Substitutions in a nanobody against a bacterial DUF1653 domain-containing protein

The target is a bacterial DUF1653 domain-containing protein: MGEKKLGKYIHYKGNLYEIIAFGKHSENLEDMVIYKALYESEEFGKDMIWIRPEKNFFEMVEINGIKKARFTFLE

The starting nanobody, numbered sequentially along its chain: QVQLVESGGGLVQAGGSLRLSCAASGFTISRSLVYWYRQAPGKEREWVAAIITITGSTRYADSVKGRFTISRDNAKNTVYLQMNSLKPEDTAVYYCNVTVIGDKGPGPEYWGQGTQVTVSA

Backbone model:
Amino acid sequence: MGEKKLGKYIHYKGNLYEIIAFGKHSENLEDMVIYKALYESEEFGKDMIWIRPEKNFFEMVEINGIKKARFTFLE
Amino acid sequence: QVQLVESGGGLVQAGGSLRLSCAASGFTISRSLVYWYRQAPGKEREWVAAIITITGSTRYADSVKGRFTISRDNAKNTVYLQMNSLKPEDTAVYYCNVTVIGDKGPGPEYWGQGTQVTVSA
Repeated sequence: MGEKKLGKYIHYKGNLYEIIAFGKHSENLEDMVIYKALYESEEFGKDMIWIRPEKNFFEMVEINGIKKARFTFLE
Repeated sequence: QVQLVESGGGLVQAGGSLRLSCAASGFTISRSLVYWYRQAPGKEREWVAAIITITGSTRYADSVKGRFTISRDNAKNTVYLQMNSLKPEDTAVYYCNVTVIGDKGPGPEYWGQGTQVTVSA
């Protein structure tokens, strides 16, 4: 069960993000997640807003043979 | 020195119970994403259960739902896997994996050495 809701999420590397909205890709109608990094990076600065397909956000991924949730709901 | 140590494995008859422990030292487990994985001989390592130690929120693989319970004891810096109604199919080495939540990007990841669980018919 992937929890589809606004709030804070943990990426499998331990980075924190916040889903701030759900939307649709205007041309292909793909469900999208709009989310904000809760950390500062040298390349992207503070509070970068990211977008990815909802299916991709909530899927399991395989990292070096180990299956993990890409993002896990925190609060 | 940072360590994760699993314990509590052993030989048990089908229908029996075991409690695995994953004890952390050298870091505090209380702000972490913790997985239990298992690997049977000749098979790929598979996830079993997960807990977010801040909130206590849990997730389970379908094959263990209703039989296994993951929990935490932050005072003992330990995460547990209670395994009930064990089946021969649960025979595997069980591994604890911890990713510490990073406030400024990625957090460190740790693995334990594994503990053997053998369930006889």

All structures and binding effects here are computed predictions, not laboratory measurements.

The starting design is our first template. Its Lys104, in CDR3, grazes the target's Tyr39 and Glu40. Does changing Lys104 to Trp make it stick better? No, predicted binding is far worse. No reliable pose emerges, so we can only guess that the bulky ring is hard to accommodate in this loop.

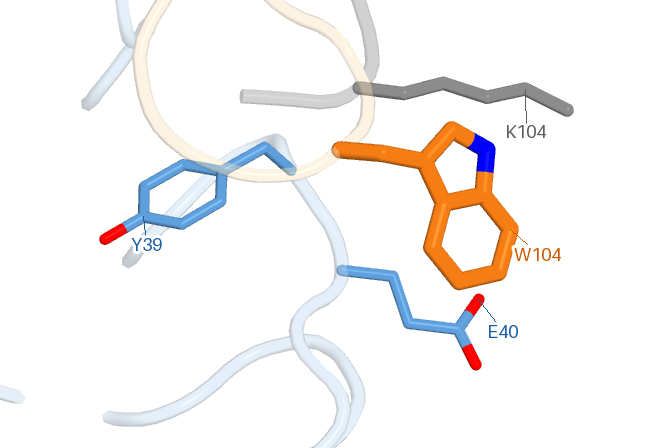
Lys104 to Trp near Tyr39 and Glu40, with the old side chain gray, the new one orange and the target's residues blue. In every panel, a dashed line is a polar contact in that particular model; only those that persist from model to model count as bonds in the text.

The binder's Ser57, in CDR2, has no steady contact, while Gly102, in CDR3, hydrogen-bonds backbone to backbone with the target's Gly14. Do Ser57 to Asn and Gly102 to Ser help or harm? Neither, really, in the prediction, and the template stays. Ser102 keeps the backbone bond, Asn57 only brushes the target's Phe73, and the binder's Pro106 comes off the target's Asn15.

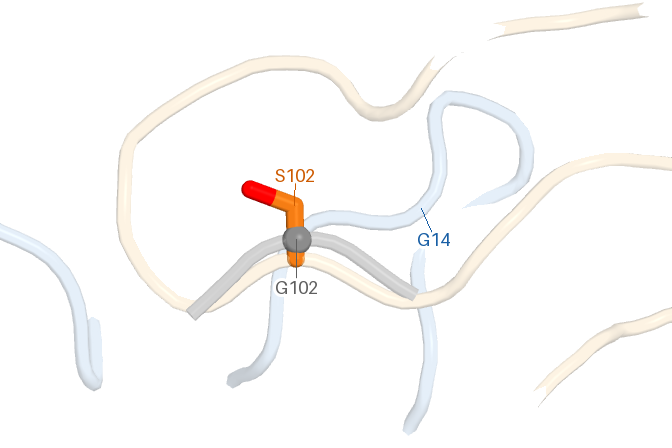
Gly102 to Ser beside the target's Gly14.

Now pair Ser57 to Asn with Asp103 to Thr, at a CDR3 position that lightly touches the target's Leu16, Leu38 and Tyr39. Is binding increased, decreased or unchanged? Essentially unchanged, as modelled, so neither is kept. Asn57 skims the target's Leu74 and Thr103 its Tyr39, contacts probably too light to matter.

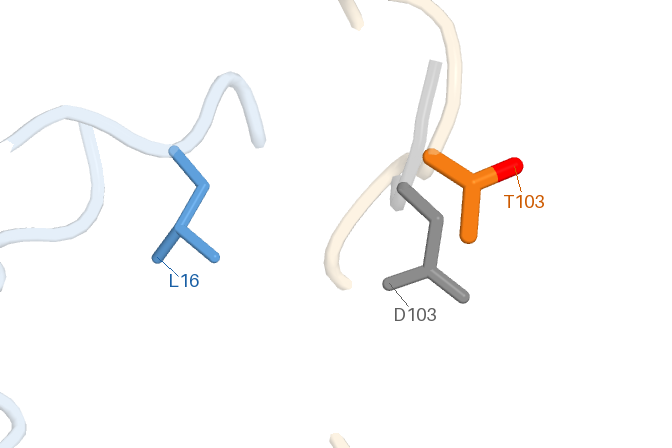
Asp103 to Thr near the target's Leu16.

In CDR3, Ile101 packs against the target's Ile10 and Leu16, and Pro106 against its Asn15. Consider Ile101 to Thr with Pro106 to Ile. Do they raise, lower or preserve binding? They lower predicted binding sharply, leaving no trustworthy pose. Threonine offers less nonpolar surface, and removing proline may loosen the loop, but we cannot separate the two effects.

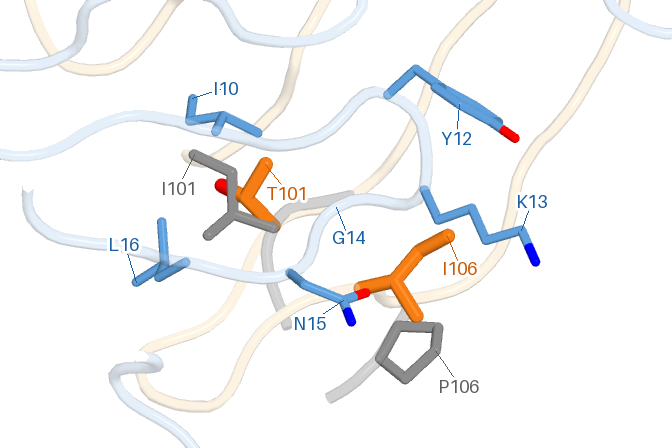
Ile101 to Thr and Pro106 to Ile, laid onto the template's pose, with the target's Ile10, Asn15 and Leu16.

Arg31, in CDR1, has no lasting contact. How does a variant with Arg31 to Phe and Pro106 to Asn, replacing the proline on the target's Asn15, stack up against the template? Far behind it in the prediction, again without a dependable pose. Both steps that replace Pro106 fare badly, hinting that its ring shapes CDR3, though neither changes it alone.

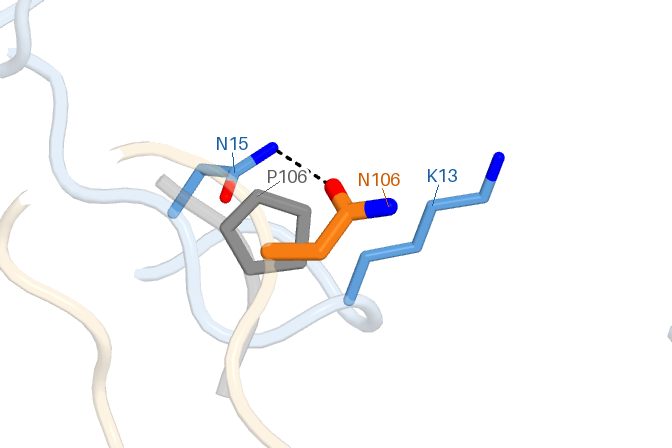
Pro106 to Asn near the target's Lys13 and Asn15.

Return to the binder's Ile101, resting on the target's Ile10 and Leu16. Gain, loss or no change from Ile101 to Leu? A predicted loss. Leucine packs against both residues and also the target's Gly14, while the binder's Pro106 leaves Asn15. The two side chains are equally large, so isoleucine's branching near the backbone probably suits this spot better.

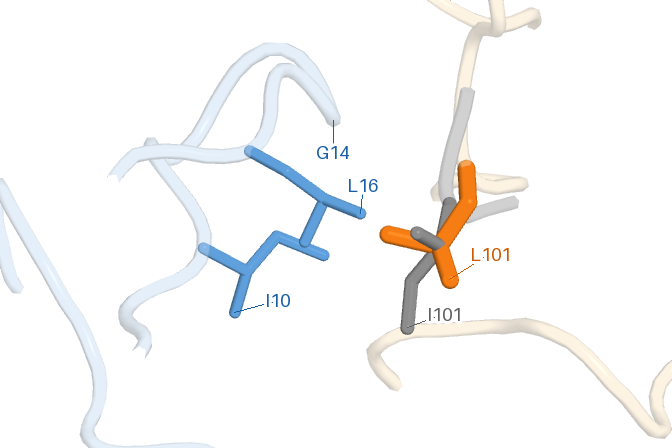
Ile101 to Leu among the target's Ile10, Gly14 and Leu16.

Take Gly102 to Ser again, at the backbone bond to the target's Gly14, now with Pro108 to Lys, a CDR3 position without steady contact. Does the nanobody hold on better? Yes, predicted binding improves, and this becomes the template. Ser102 keeps its bond, the backbones of Ser102 and Gly105 bond to the target's Asn15, and Asp103 pairs with the backbone of the target's Glu40. Pro106 no longer packs on Asn15, and Lys108 finds no partner. The loop seems to resettle; since Ser102 brought no gain in its earlier pairing, Lys108 may contribute indirectly.

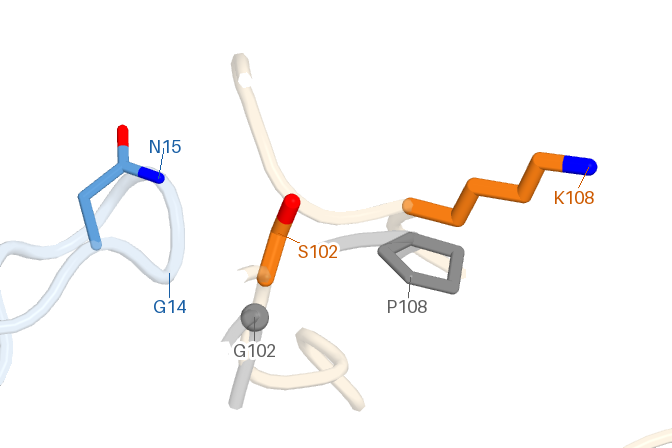
Gly102 to Ser and Pro108 to Lys, with the target's Gly14 and Asn15.

Thr99, in CDR3, packs against the target's Lys13. Does Thr99 to Ile help or harm? It harms, by the prediction. Isoleucine only grazes the target's Tyr12, Lys13, Gly14 and Lys68. The binder's Ile54 gains packing on the target's Leu74, but its Tyr35 loses a hydrogen bond to the backbone of the target's Ala69. Perhaps the larger side chain nudges the partners out of register.

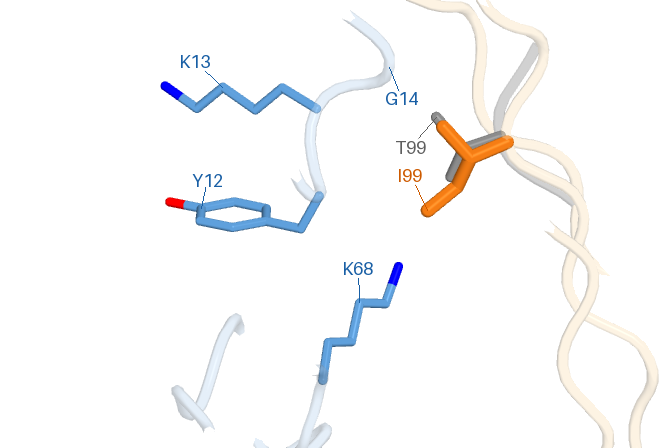
Thr99 to Ile near the target's Tyr12, Lys13, Gly14 and Lys68.

Thr55, in CDR2, lies against the target's Leu74, as Thr99 does against its Lys13. With Thr55 to His and Thr99 to Tyr, is binding increased, decreased or unchanged? Greatly decreased, as computed, with no convincing pose. Crowding at position 99 would fit the previous step, although the histidine may share the blame.

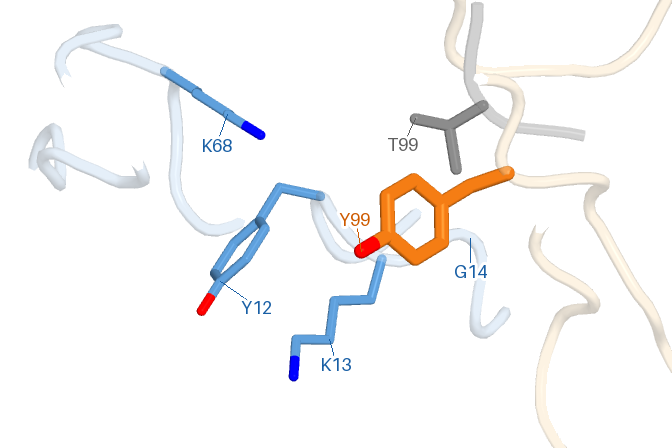
Thr99 to Tyr near the target's Tyr12, Lys13, Gly14 and Lys68.

Ile52, in CDR2, packs against the target's Ile10, Thr72 and Leu74. Does Ile52 to Val raise, lower or preserve binding? It raises predicted binding, and Val52 joins the template. Valine keeps only Ile10, but the binder's Leu33 now packs on Thr72 and its Ile54 on Leu74, while Asp103 loses its backbone bond to the target's Glu40. Trimming one methyl group apparently lets the neighbours settle onto the target.

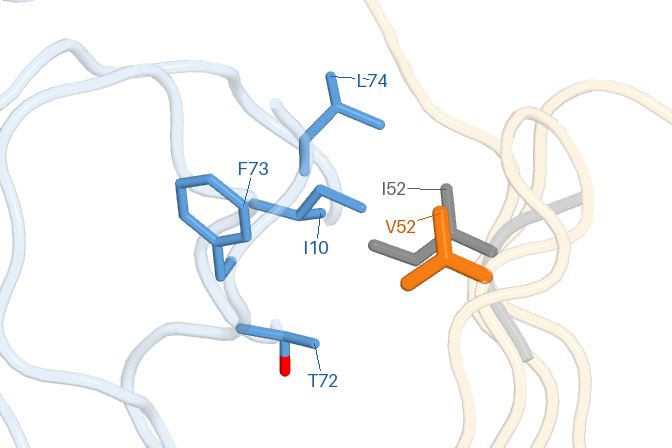
Ile52 to Val facing the target's Ile10, Thr72, Phe73 and Leu74.

Also in CDR2, Ala50 brushes the target's Met1, and Ser57 still has no steady partner. How do Ala50 to Pro and Ser57 to Asn compare with the template? They come out ahead in the prediction, and both are carried forward. Pro50 makes no lasting contact, but Asn57 now hydrogen-bonds to the backbone of the target's Phe73 and Leu74. An amide suits exposed strand backbone. Asparagine only grazed this strand earlier, so Pro50, Val52 or both may help position it.

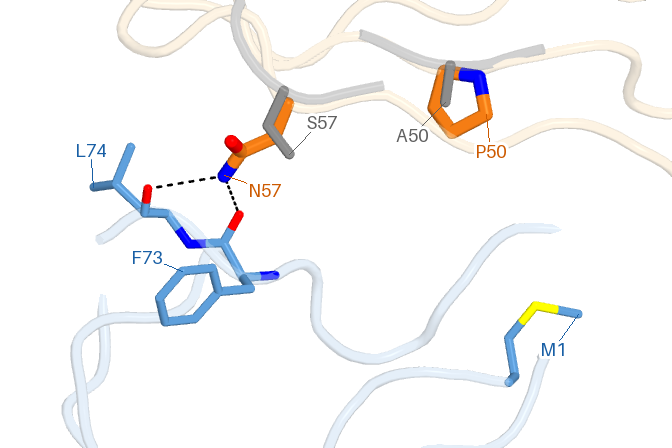
Ala50 to Pro and Ser57 to Asn, with the target's Met1, Phe73 and Leu74.

The binder's Val52 now sits on the target's Ile10, and Asn57 holds that strand backbone. Gain, loss or no change from Val52 to Ile with Asn57 to Ser? A loss, as modelled. Ile52 packs on the target's Thr72 and Leu74 instead of Ile10, the binder's Leu33 leaves Thr72, and Ser57 merely skims the target's Phe73. Pro50 evidently cannot sustain the gains without these two.

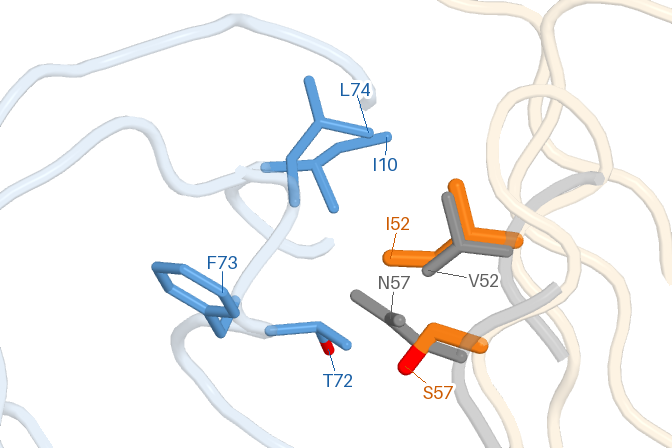
Val52 to Ile and Asn57 to Ser, with the target's Ile10, Thr72, Phe73 and Leu74.

In CDR2, Ile54 rests on the target's Leu74, and Arg59 lightly touches its Met1 and Glu3. Do Ile54 to Leu and Arg59 to Lys tighten the hold? No, predicted binding stays roughly where it was, and so does the template. Leu54 keeps the nonpolar contact, and Lys59 has no steady partner, suggesting that arginine's light touch matters little.

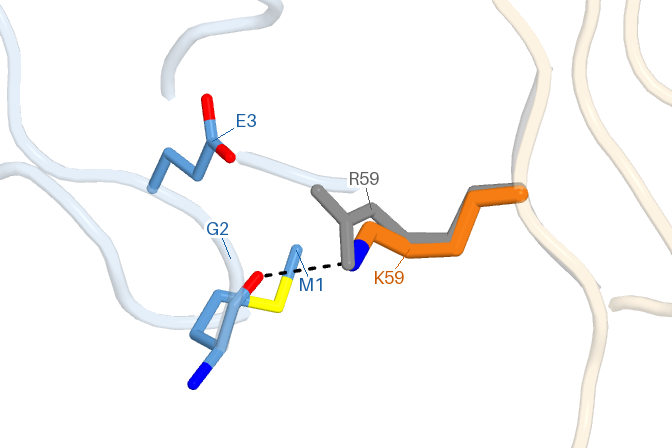
Arg59 to Lys near the target's Met1, Gly2 and Glu3.

Besides Val52 on the target's Ile10, the binder has Glu109, in CDR3, salt-bridged to the target's Lys68. Do Val52 to Tyr and Glu109 to Asp help or harm? They harm predicted binding severely. Asp109 keeps the bridge, while Tyr52 lies on the target's Leu74 and Glu75, and the binder's Leu33 reaches Ile10. The binder's Tyr35 loses its hold on the target's Lys68 and Ala69, and its Tyr37 no longer bonds to the backbone of the target's Lys67. The large ring plausibly displaces the binder, though the shorter acid could contribute.

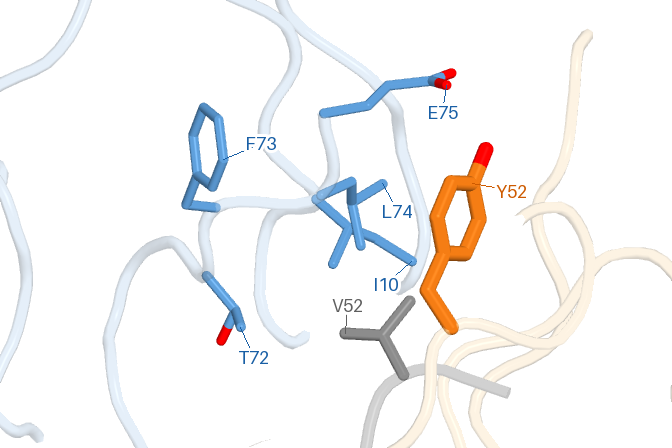
Val52 to Tyr with the target's Ile10, Thr72, Phe73, Leu74 and Glu75.

In the present template, Lys104 just brushes the target's Glu40. With Lys104 to Tyr, is binding increased, decreased or unchanged? About unchanged in the prediction, so lysine stays. Tyr104 packs on Glu40, and the binder's Gly105 gains a backbone bond to it; the contacts do not explain why no benefit follows. An aromatic ring can evidently fit, so tryptophan's result may reflect its greater bulk or the earlier template.

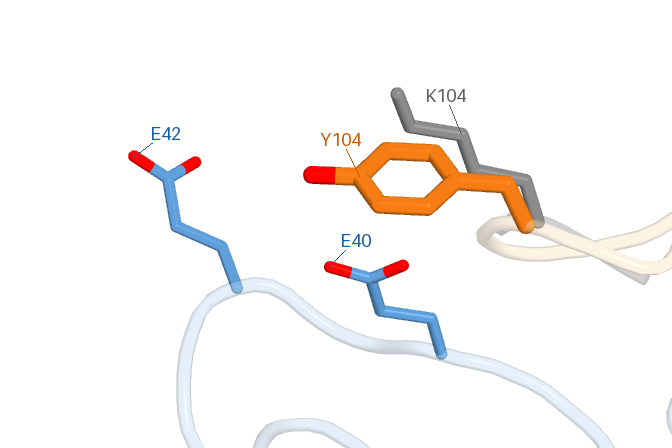
Lys104 to Tyr beside the target's Glu40 and Glu42.

The binder's Ile54 packs on the target's Leu74, and Thr99 now only grazes its Tyr12, Lys13, Gly14 and Lys68. Do Ile54 to Arg and Thr99 to Glu raise, lower or preserve binding? They lower it greatly, as computed. Yet Arg54 forms a salt bridge with the target's Glu75, and Glu99 packs against its Lys13 and Gly14. An exposed bridge may not repay lost nonpolar packing, and position 99 has again grown larger; either could be responsible.

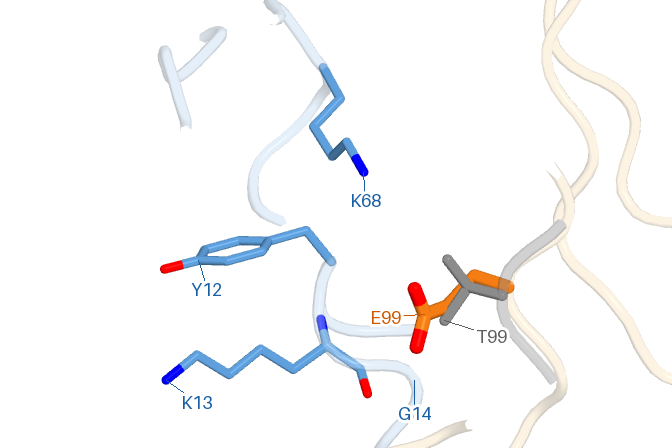
Thr99 to Glu near the target's Tyr12, Lys13, Gly14 and Lys68.

Gly107, in CDR3, bonds backbone to backbone with the target's Lys13. How does Gly107 to Pro stack up against the template? Behind it, in predicted binding. Proline packs against the target's Lys13, Gly14 and Asn15, but the bond is gone, as are those from Ser102 and Gly105 to Asn15 and from Asn57 to the target's Phe73. With no backbone NH and little flexibility, proline probably cannot hold the loop shape that glycine allows.

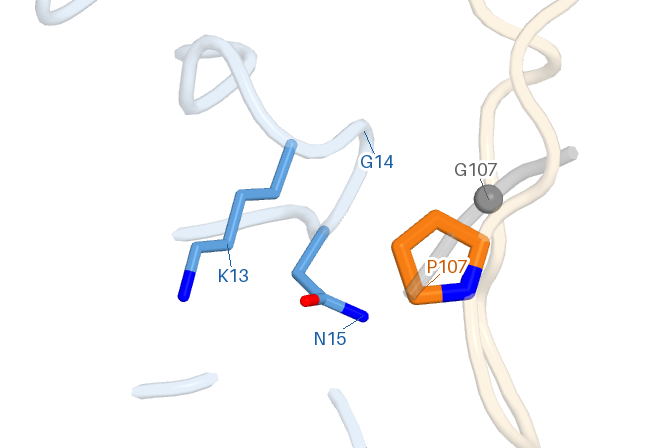
Gly107 to Pro against the target's Lys13, Gly14 and Asn15.

Thr55 packs on the target's Leu74, and Asn97, in CDR3, lightly touches its Lys68. Gain, loss or no change from Thr55 to Met with Asn97 to Tyr? A predicted loss. Met55 keeps the packing and Tyr97 hydrogen-bonds to Lys68, but the binder's Glu109 loses its salt bridge to that lysine. This looks like a poor trade, although methionine's part is not isolated.

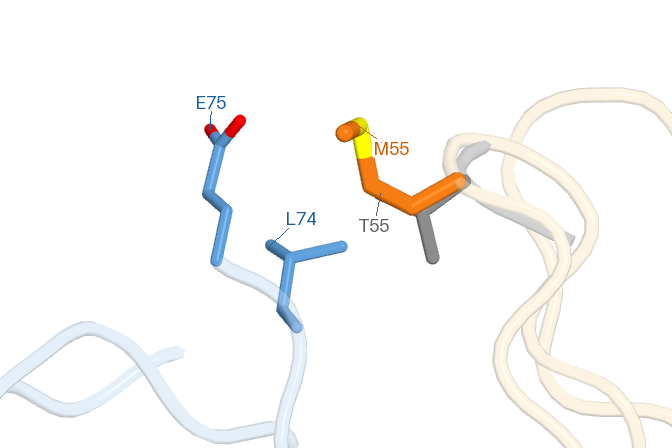
Thr55 to Met near the target's Leu74 and Glu75.

The best design overall carries Ala50 to Pro, Ile52 to Val, Ser57 to Asn, Gly102 to Ser and Pro108 to Lys. It is predicted to bind far better than the start, with a confidently modelled interface.

Its sequence is: QVQLVESGGGLVQAGGSLRLSCAASGFTISRSLVYWYRQAPGKEREWVAPIVTITGNTRYADSVKGRFTISRDNAKNTVYLQMNSLKPEDTAVYYCNVTVISDKGPGKEYWGQGTQVTVSA

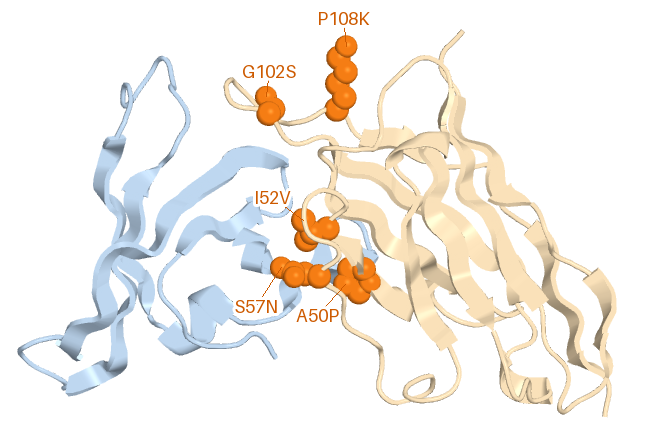
The final complex, target pale blue and binder pale orange, with side chains that differ from the start as orange spheres.

So what does this target want? The predictions favor closely fitted nonpolar side chains on its Ile10, Leu16, Thr72 and Leu74: the binder's Ile101, a small Val52, Leu33, and isoleucine or leucine at 54, with Thr55 alongside. They favor an amide at 57, in the company of Pro50 and Val52, to bond to the backbone of the target's Phe73 and Leu74. They also favor a CDR3 whose backbone meets the target's Lys13, Gly14 and Asn15 through Gly107, Ser102 and Gly105, with Pro106 retained and Lys108 accompanying Ser102.

The favored models also keep the binder's Tyr35 and Tyr37 bonded to the backbone of the target's Ala69 and Lys67, and Glu109 paired with its Lys68. The framework's Tyr37, Arg45 and Trp111 cover the target's Ile66, and Trp47 its Met60, though none of these was varied. The predictions argue against larger side chains at binder positions 52 and 99, leucine at 101, tryptophan at 104, proline at 107, and new contacts that come at the cost of the established backbone bonds or salt bridge.